A binder for this site on a LuxR family transcriptional regulator from Pseudonocardiaceae has to reconcile two kinds of chemistry. The target's strands expose leucine, isoleucine and valine side chains that call for nonpolar cover, while the arginines, histidines, acidic residues and loop backbone around them need polar partners if they are to give up water.

Target sequence: MTATEHYTVVSLGALAAELLEQARTQHARRTARTVVSSTSMRATVIALAEGAQLAEHDAPAAATVHVLTGRVRLHTEDREWMLEGGELVQVPPQRHGLDALTDATVLLTVALR

Starting binder sequence: DKNFNRDLSDEQYEKIKKIIKKHGLKPKSKSTVEFVPFIFSPDGDDDYDEDEFIKFLKVMGAVQ

Modelled complex:
Amino acid sequence: MTATEHYTVVSLGALAAELLEQARTQHARRTARTVVSSTSMRATVIALAEGAQLAEHDAPAAATVHVLTGRVRLHTEDREWMLEGGELVQVPPQRHGLDALTDATVLLTVALR
Amino acid sequence: DKNFNRDLSDEQYEKIKKIIKKHGLKPKSKSTVEFVPFIFSPDGDDDYDEDEFIKFLKVMGAVQ
């Protein structure tokens, strides 16, 4: 077995800036791009213009949110986490949502197995 | 809430519901089912592995 030559290095800083520009012009004020997709994991960069939200949704079994730029509020029914660039938290097991307190970008990583 | 994501067309959502039903499952919540395509197939590629899509829906808590 050999290492694949098609693994792509992603500049998260450059991608985050690109996606934020796109998010500011879209009606929903958010956009995303999956940068890793394999049988074991997925990683997606999500850009949210200030004030944009991901509505509350069910939790994956195992995932993290890593803030690349800006500030976000991760919240459940009875708790919240204020996160800024450089910070990471495991996604809580309850239904949760994400609010962009500034223009923000995050990396969502989901374990599939 | 008026900030709820409605990026999917009615046709796209009905297609996903049919796939879920075909695999013997039900949507757990509309918001979660709508979130998954946002991060699973961003380029709108229709040629994807249905079993992998269903597996991802389960991982994300979108179906029951």
């Amino acid at each position: 077995m050999t290492a694949t030559e098609h693994y792509t290095v992603v500049s998260l800083g450059a991608l985050a800036a690109e996606l934020l520009e796109q998010a500011r012009t879209q009606h929903a004020r958010r956009t995303a791009r999956t940068v890793v997709s394999s049988t074991s994991m997925r990683a997606t960069v999500i850009a949210l213009a200030e004030g944009a939200q991901l509505a509350e949704h069910d939790a994956p079994a195992a995932a993290t949110v890593h803030v690349l730029t800006g500030r976000v509020r991760l919240h459940t029914e009875d708790r919240e986490w204020m996160l800024e660039g450089g910070e990471l938290v495991q996604v809580p097991p309850q239904r949760h949502g994400l609010d962009a307190l500034t223009d923000a970008t995050v990396l969502l990583t989901v374990a599939l197995r | 809430d008026k900030n709820f994501n409605r990026d999917l067309s009615d046709e796209q959502y009905e297609k996903i519901k049919k796939i879920i039903k075909k695999h013997g499952l039900k949507p757990k919540s509309k918001s979660t089912v709508e979130f998954v395509p946002f991060i699973f197939s961003p380029d709108g590629d229709d040629d994807y592995d249905e079993d992998e899509f269903i597996k991802f829906l389960k991982v994300m808590g979108a179906v029951q």

The starting design is a 64-residue minibinder. Its helix 2 lays F35, F38 and I39 across the strands, and its helix 3 adds F56, V59 and M60 near target V110 and L112. Each trial makes one or more replacements in the baseline, the best design so far. All structures and binding effects here are computed, and only experiments could confirm them.

## Trial 1: S31N

With S31N in binder helix 2, predicted affinity falls. The serine hydrogen-bonds to target R95 and the backbone of target E56. The variant cannot be placed reliably, so its contacts are unknown, but a longer amide may fit this spacing less well than a short hydroxyl. S31 stays.

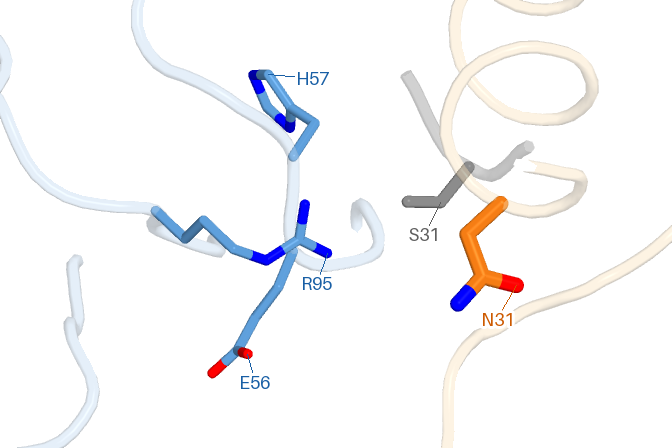
S31N is shown near target E56, H57 and R95, with the old side chain gray, the new one orange and target residues blue. Only one of the repeated predictions is pictured each time, with dashes for its possible hydrogen bonds; a bond that most other predictions lack is treated as absent in the text.

## Trial 2: T32S and V59A

Pairing T32S in helix 2 with V59A in helix 3 lowers predicted affinity. In the baseline, T32 lies against target H57 and hydrogen-bonds to target D58, while V59 touches target L112 and bonds through its backbone to target A61. The variant has no dependable pose, and neither replacement can be blamed alone. Both are dropped.

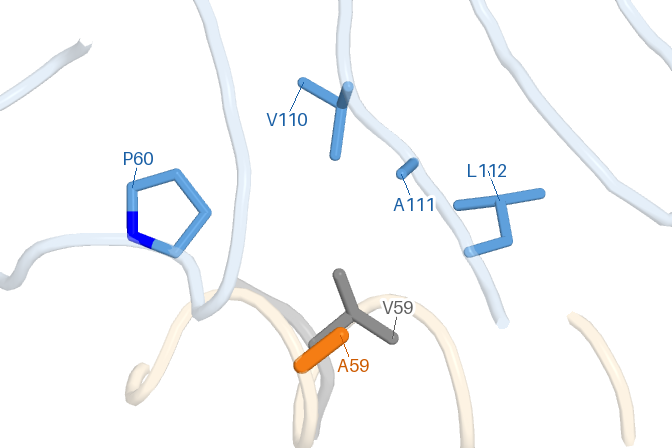
V59A is overlaid on the earlier pose, near target P60, V110 and L112.

## Trial 3: S29K and V59M

Predicted affinity falls when S29K, in the loop before helix 2, accompanies V59M. Binder S29 hydrogen-bonds to target R95, so lysine could bring two positive charges together. That remains an inference, because the variant's placement is uncertain and methionine may also contribute. The baseline is unchanged.

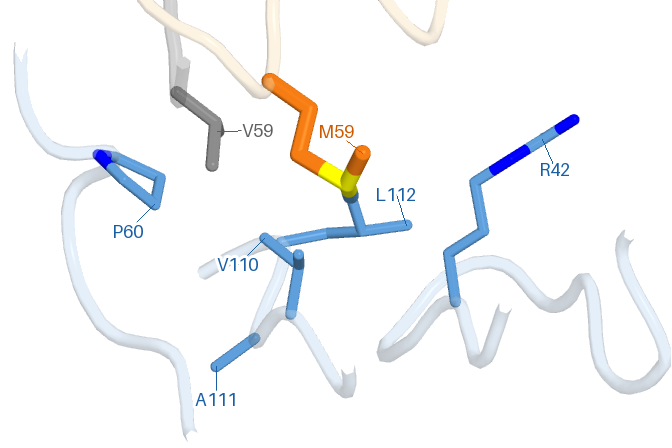
V59M is shown with target R42, P60, V110 and L112.

## Trial 4: P42A and V59I

P42A, in the loop after helix 2, and V59I together raise predicted affinity, and both enter the baseline. Alanine loses proline's faint contact with target A32 and T34. Isoleucine still meets target L112 but lacks the backbone bond to target A61. Binder K55 no longer sits near target R113, so reduced charge repulsion may contribute.

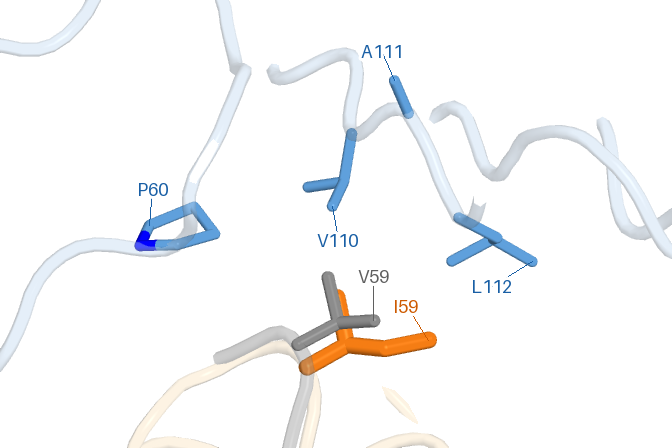
V59I is shown beside target P60, V110 and L112.

## Trial 5: R6D and I39V

Predicted affinity rises with R6D in the N-terminal loop and I39V in helix 2, and both are kept. Arginine only grazes target R30, a like charge, whereas aspartate rests against target H27 and A28 and hydrogen-bonds to the latter's backbone. Valine keeps touching target T44 and I46, loses target L108, and shifts a backbone bond from target R42 to T44. The new loop anchor is a plausible cause, though it is not isolated.

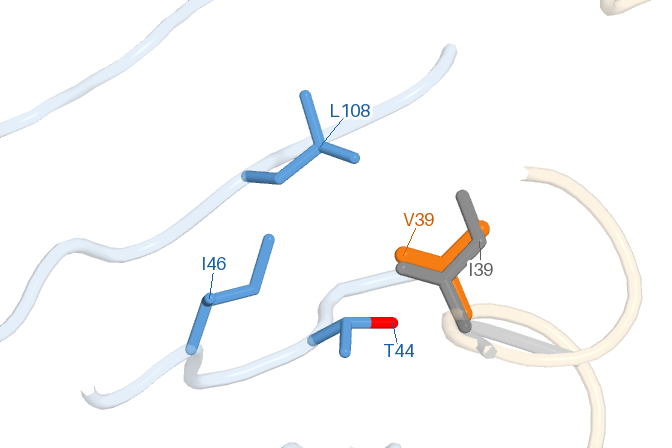
I39V is shown with target T44, I46 and L108.

## Trial 6: V39G and F40I

The neighboring helix 2 replacements V39G and F40I bring a steep fall in predicted affinity and are discarded. Binder V39 covers target T44 and I46, and binder F40 lies along target R42. No reliable complex emerges, but glycine would remove nonpolar cover and could loosen the helix, while isoleucine substitutes a branched group for a flat ring.

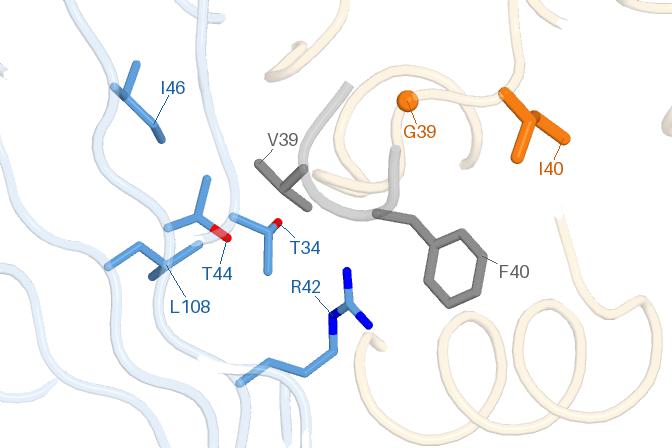
V39G and F40I are overlaid on the earlier pose, near target R42, T44 and I46.

## Trial 7: F40Y

With F40Y alone, predicted affinity falls sharply. Tyrosine retains the backbone hydrogen bond to target R42 but no longer rests against that residue. Binder V39 also loses target I46, although binder I59 gains a backbone bond to target A61. The added hydroxyl appears poorly accommodated, and phenylalanine stays.

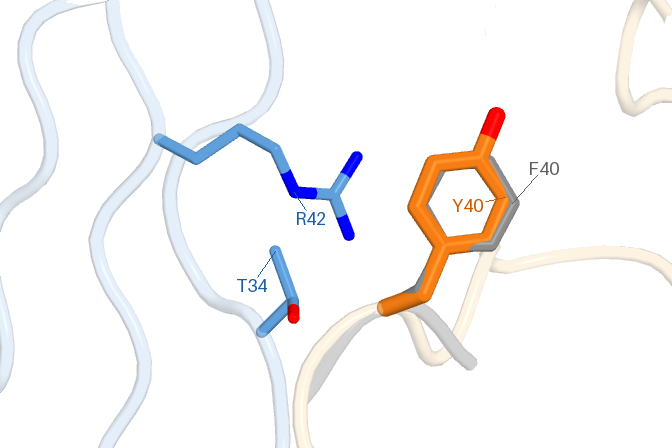
F40Y is shown beside target T34 and R42.

## Trial 8: D6N and F40S

Combining D6N with F40S causes a large fall in predicted affinity, so neither is kept. Asparagine removes the charge from the side chain that bonds to target A28, and serine removes the ring beside target R42. Either could matter, and the modelled pose is too uncertain to distinguish them.

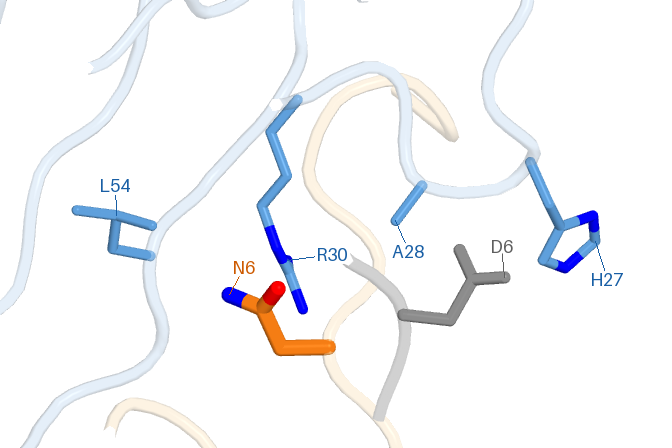
D6N is overlaid on the earlier pose, near target H27, A28 and R30.

## Trial 9: F56V and M60E

In helix 3, F56V with M60E lowers predicted affinity greatly. Baseline F56 contacts target R42 and L112, and baseline M60 contacts target P60 and V110. The variant's contacts are unresolved, but shrinking one side chain and charging the other probably suits this largely nonpolar patch poorly. The baseline stands.

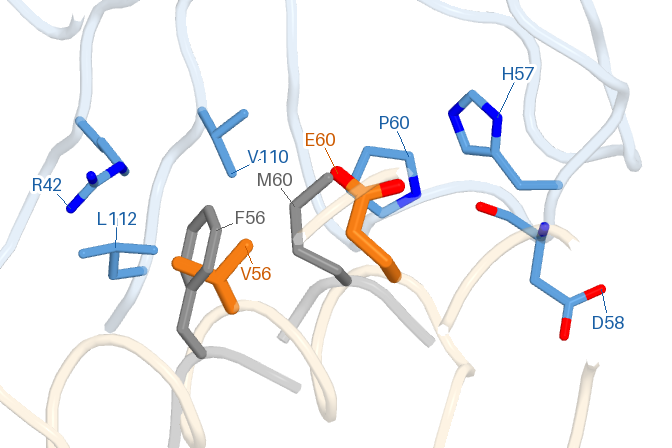
F56V and M60E are shown with target R42, P60, V110 and L112.

## Trial 10: T32S and F35M

Predicted affinity falls steeply with T32S and F35M, both in helix 2, and the pair is dropped. Binder F35 sits among target L54, H57 and L108, where flexible methionine may fill the space less well than a rigid ring. Without a trustworthy pose, and with T32 also replaced, this reading is tentative.

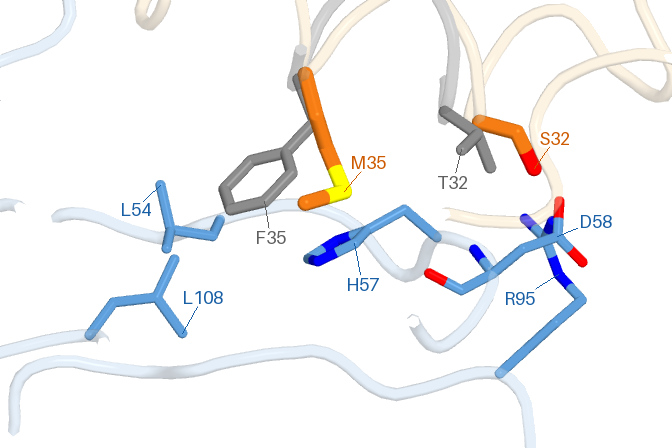
F35M and T32S are overlaid on the earlier pose, near target L54, H57, D58 and L108.

## Trial 11: I59A

I59A in helix 3 raises predicted affinity and joins the baseline. Alanine still reaches target L112 and restores the backbone bond to target A61. Binder N5, E52 and K55 gain hydrogen bonds to target R30, S37 and T39, respectively, while binder M60 loses target P60.

A smaller side chain may let this binder settle differently. Size alone is no rule, however, since alanine here accompanies a fall in trial 2, with T32S and an earlier background.

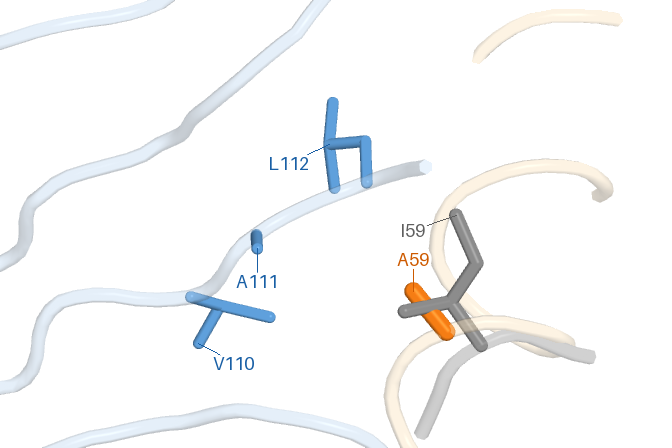
I59A is shown beside target V110, A111 and L112.

## Trial 12: K15E and T32S

When K15E in helix 1 is paired with T32S, predicted affinity falls. Binder position 15 has no lasting target contact in either form. Serine preserves the hydrogen bonds to target D58 but loses target H57, and binder N5 stops resting against target R30. The cause cannot be assigned, and neither replacement is retained.

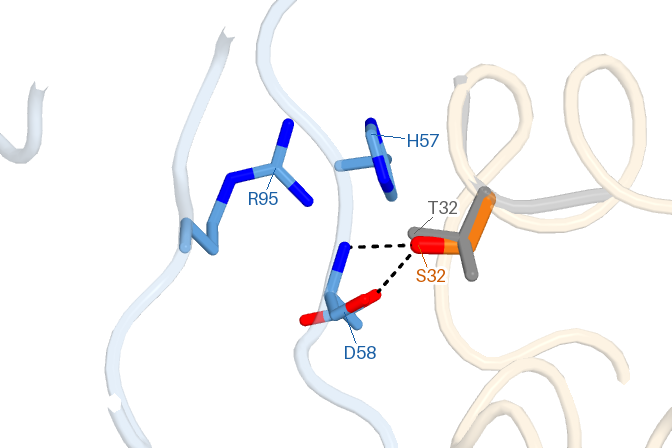
T32S is shown with target H57, D58 and R95.

## Trial 13: H23Y and F40Y

H23Y in helix 1 and F40Y produce a sharp fall in predicted affinity, leaving the baseline in place. Binder position 23 stays off the interface, and this time Y40 keeps both its packing and its backbone bond with target R42. Lost ring contact therefore cannot fully explain the tyrosine results. Binder N5 loses contacts with target Q26 and R30, which may contribute.

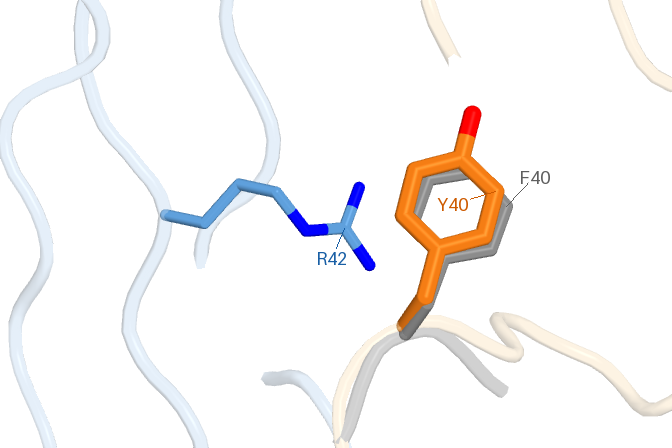
F40Y is shown next to target R42.

## Trial 14: D6L and S31K

With D6L and S31K, predicted affinity falls far below the baseline, and both are rejected. Leucine loses the hydrogen bond to target A28 and only brushes target R30 and L54. Lysine touches target A55 in place of serine's bonds to target E56 and R95. Binder N5 also loses hydrogen bonds, suggesting that both polar anchoring regions are disrupted.

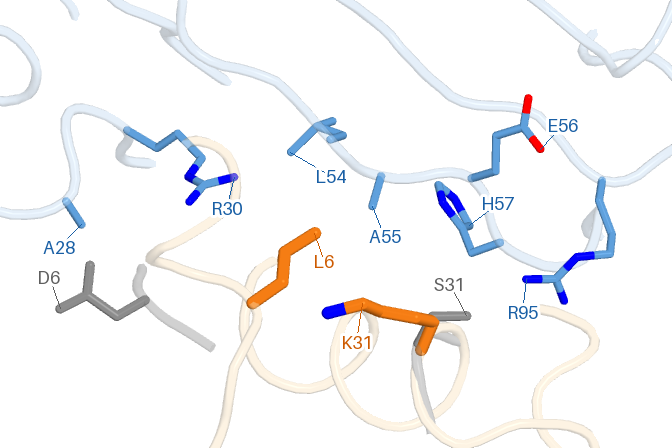
S31K and D6L are shown with target A28, R30, A55, E56 and R95.

## Trial 15: L25Y and T32S

L25Y, in the loop after helix 1, combines with T32S to lower predicted affinity sharply, and neither is kept. Binder position 25 makes no persistent target contact, while serine again holds target D58 and loses target H57. Binder N5 loses hydrogen bonds to target Q26 and R30, so the bulky tyrosine may act indirectly through the binder's fold.

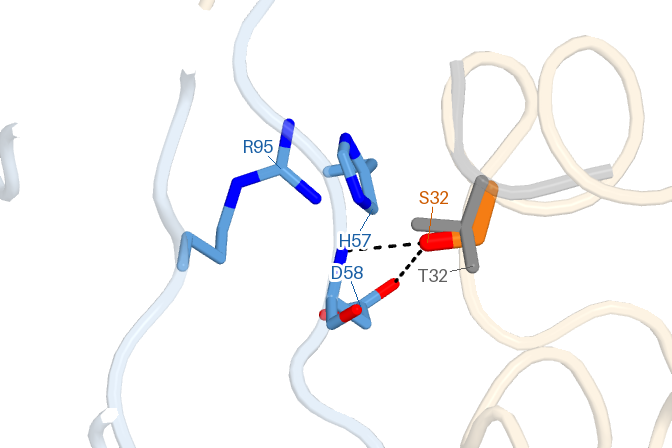
T32S is shown near target H57, D58 and R95.

## Trial 16: P37V and S41F

Predicted affinity rises with P37V and S41F in helix 2, and both are carried forward. Neither position steadily touches the target before or after. Binder A42 gains a backbone-to-backbone bond with target T34, while binder V39 loses its bond to target T44 and its contact with target I46. The helix may be reshaped, but direct contacts do not explain the gain.

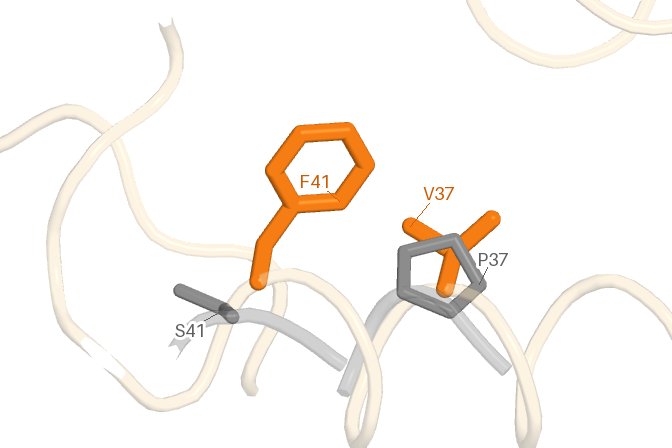
S41F and P37V are shown, with no target residue close enough to draw.

## Trial 17: T32S

On its own, T32S leaves predicted affinity about level, and the baseline keeps threonine. Serine maintains the hydrogen bonds to target D58 and gives up target H57, while binder K55 and F56 gain contacts with target T39 and V110, respectively. The methyl group seems dispensable here, which suggests that earlier falls involving T32S reflect its partner replacements or their context.

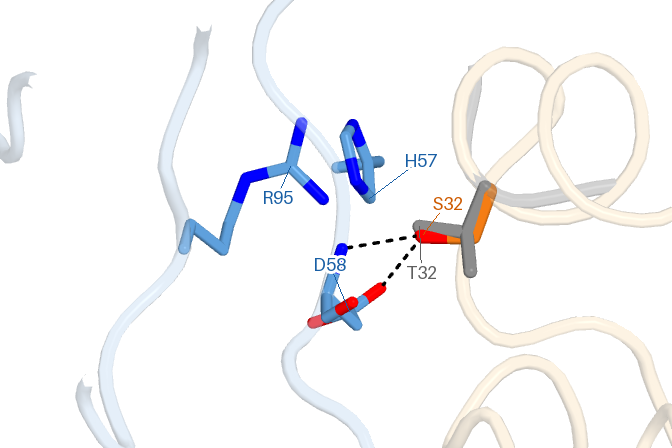
T32S is shown beside target H57, D58 and R95.

## Trial 18: D6S and S29Y

The loop replacements D6S and S29Y lower predicted affinity and are not adopted. Serine loses the bond to target A28 and barely reaches the surface. Tyrosine leans against target D58 and R95, where binder S29 forms hydrogen bonds. Binder F40 and A42 also lose backbone bonds, and new bonds from binder N5, E52 and K55 apparently do not compensate.

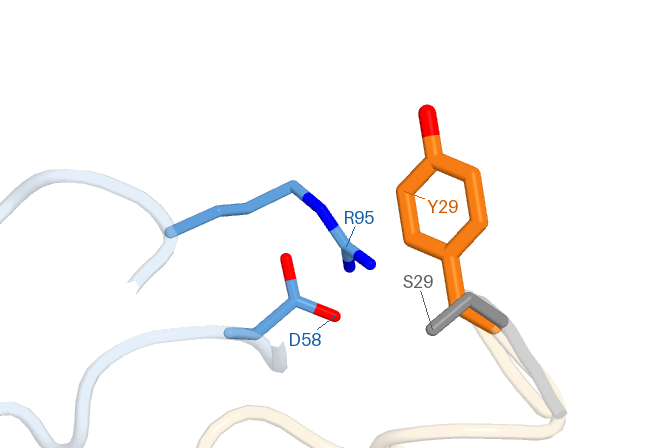
S29Y is shown with target D58 and R95.

## Trial 19: F40Y and M60K

F40Y together with M60K makes predicted affinity fall steeply, so the baseline holds. Tyrosine keeps the backbone bond to target R42 and lysine still touches target V110, but binder A59 loses its bond to target A61. A charge against valine is plausibly costly, although F40Y alone gives a large fall in trial 7.

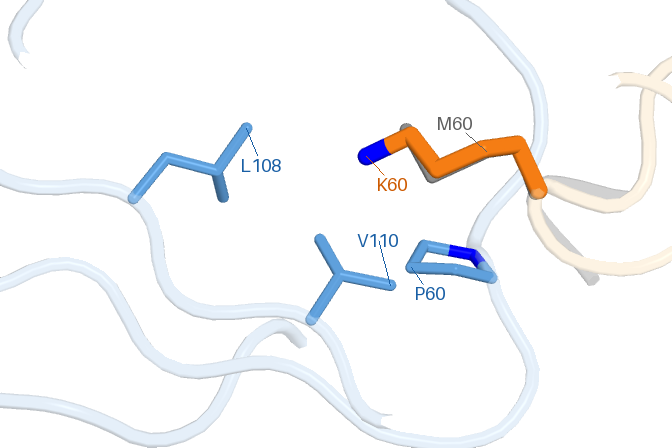
M60K is shown near target P60, L108 and V110.

## The resulting design

The best design is that of trial 16, with predicted affinity far above the start and a confidently modelled interface. It carries R6D, P37V, I39V, S41F, P42A and V59A, the last reached by way of isoleucine.

Final binder sequence: DKNFNDDLSDEQYEKIKKIIKKHGLKPKSKSTVEFVVFVFFADGDDDYDEDEFIKFLKAMGAVQ

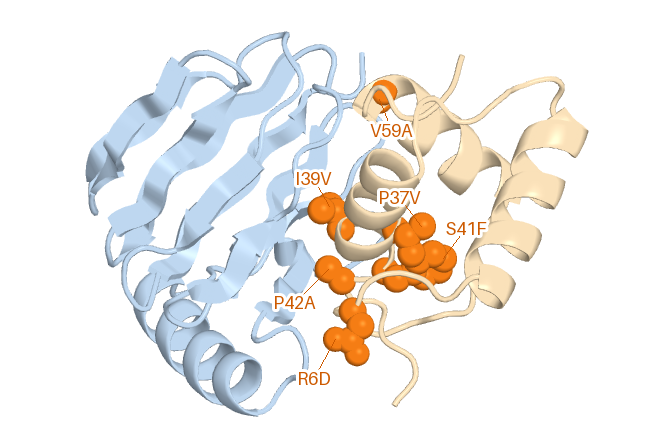
The final complex shows the target in pale blue and the binder in pale orange, with side chains that differ from the start as orange spheres.

The predictions favor a nonpolar center, with binder F35, F38 and V39 covering the strand surface around target I46, L54 and L108. Binder F56 and M60 extend this cover to target L112 and V110. In this background, alanine suits binder position 59, and backbone bonds from binder positions 40, 42 and 59 reach target R42, T34 and A61.

Around that center, they favor short hydrogen-bonding side chains: binder N5 and D6 for the stretch from target Q26 to T31, and hydroxyls at binder positions 29, 31 and 32 for target E56, D58 and R95. Serine serves about as well as threonine at binder position 32.

The clearest replacements to avoid are F40Y and S31N, each of which lowers predicted affinity alone. On the weaker evidence of paired replacements, the predictions also disfavor losing the rings at binder positions 35, 40 and 56, glycine at 39, charge at 60, replacing the aspartate at 6, and long or bulky side chains at 29 and 31.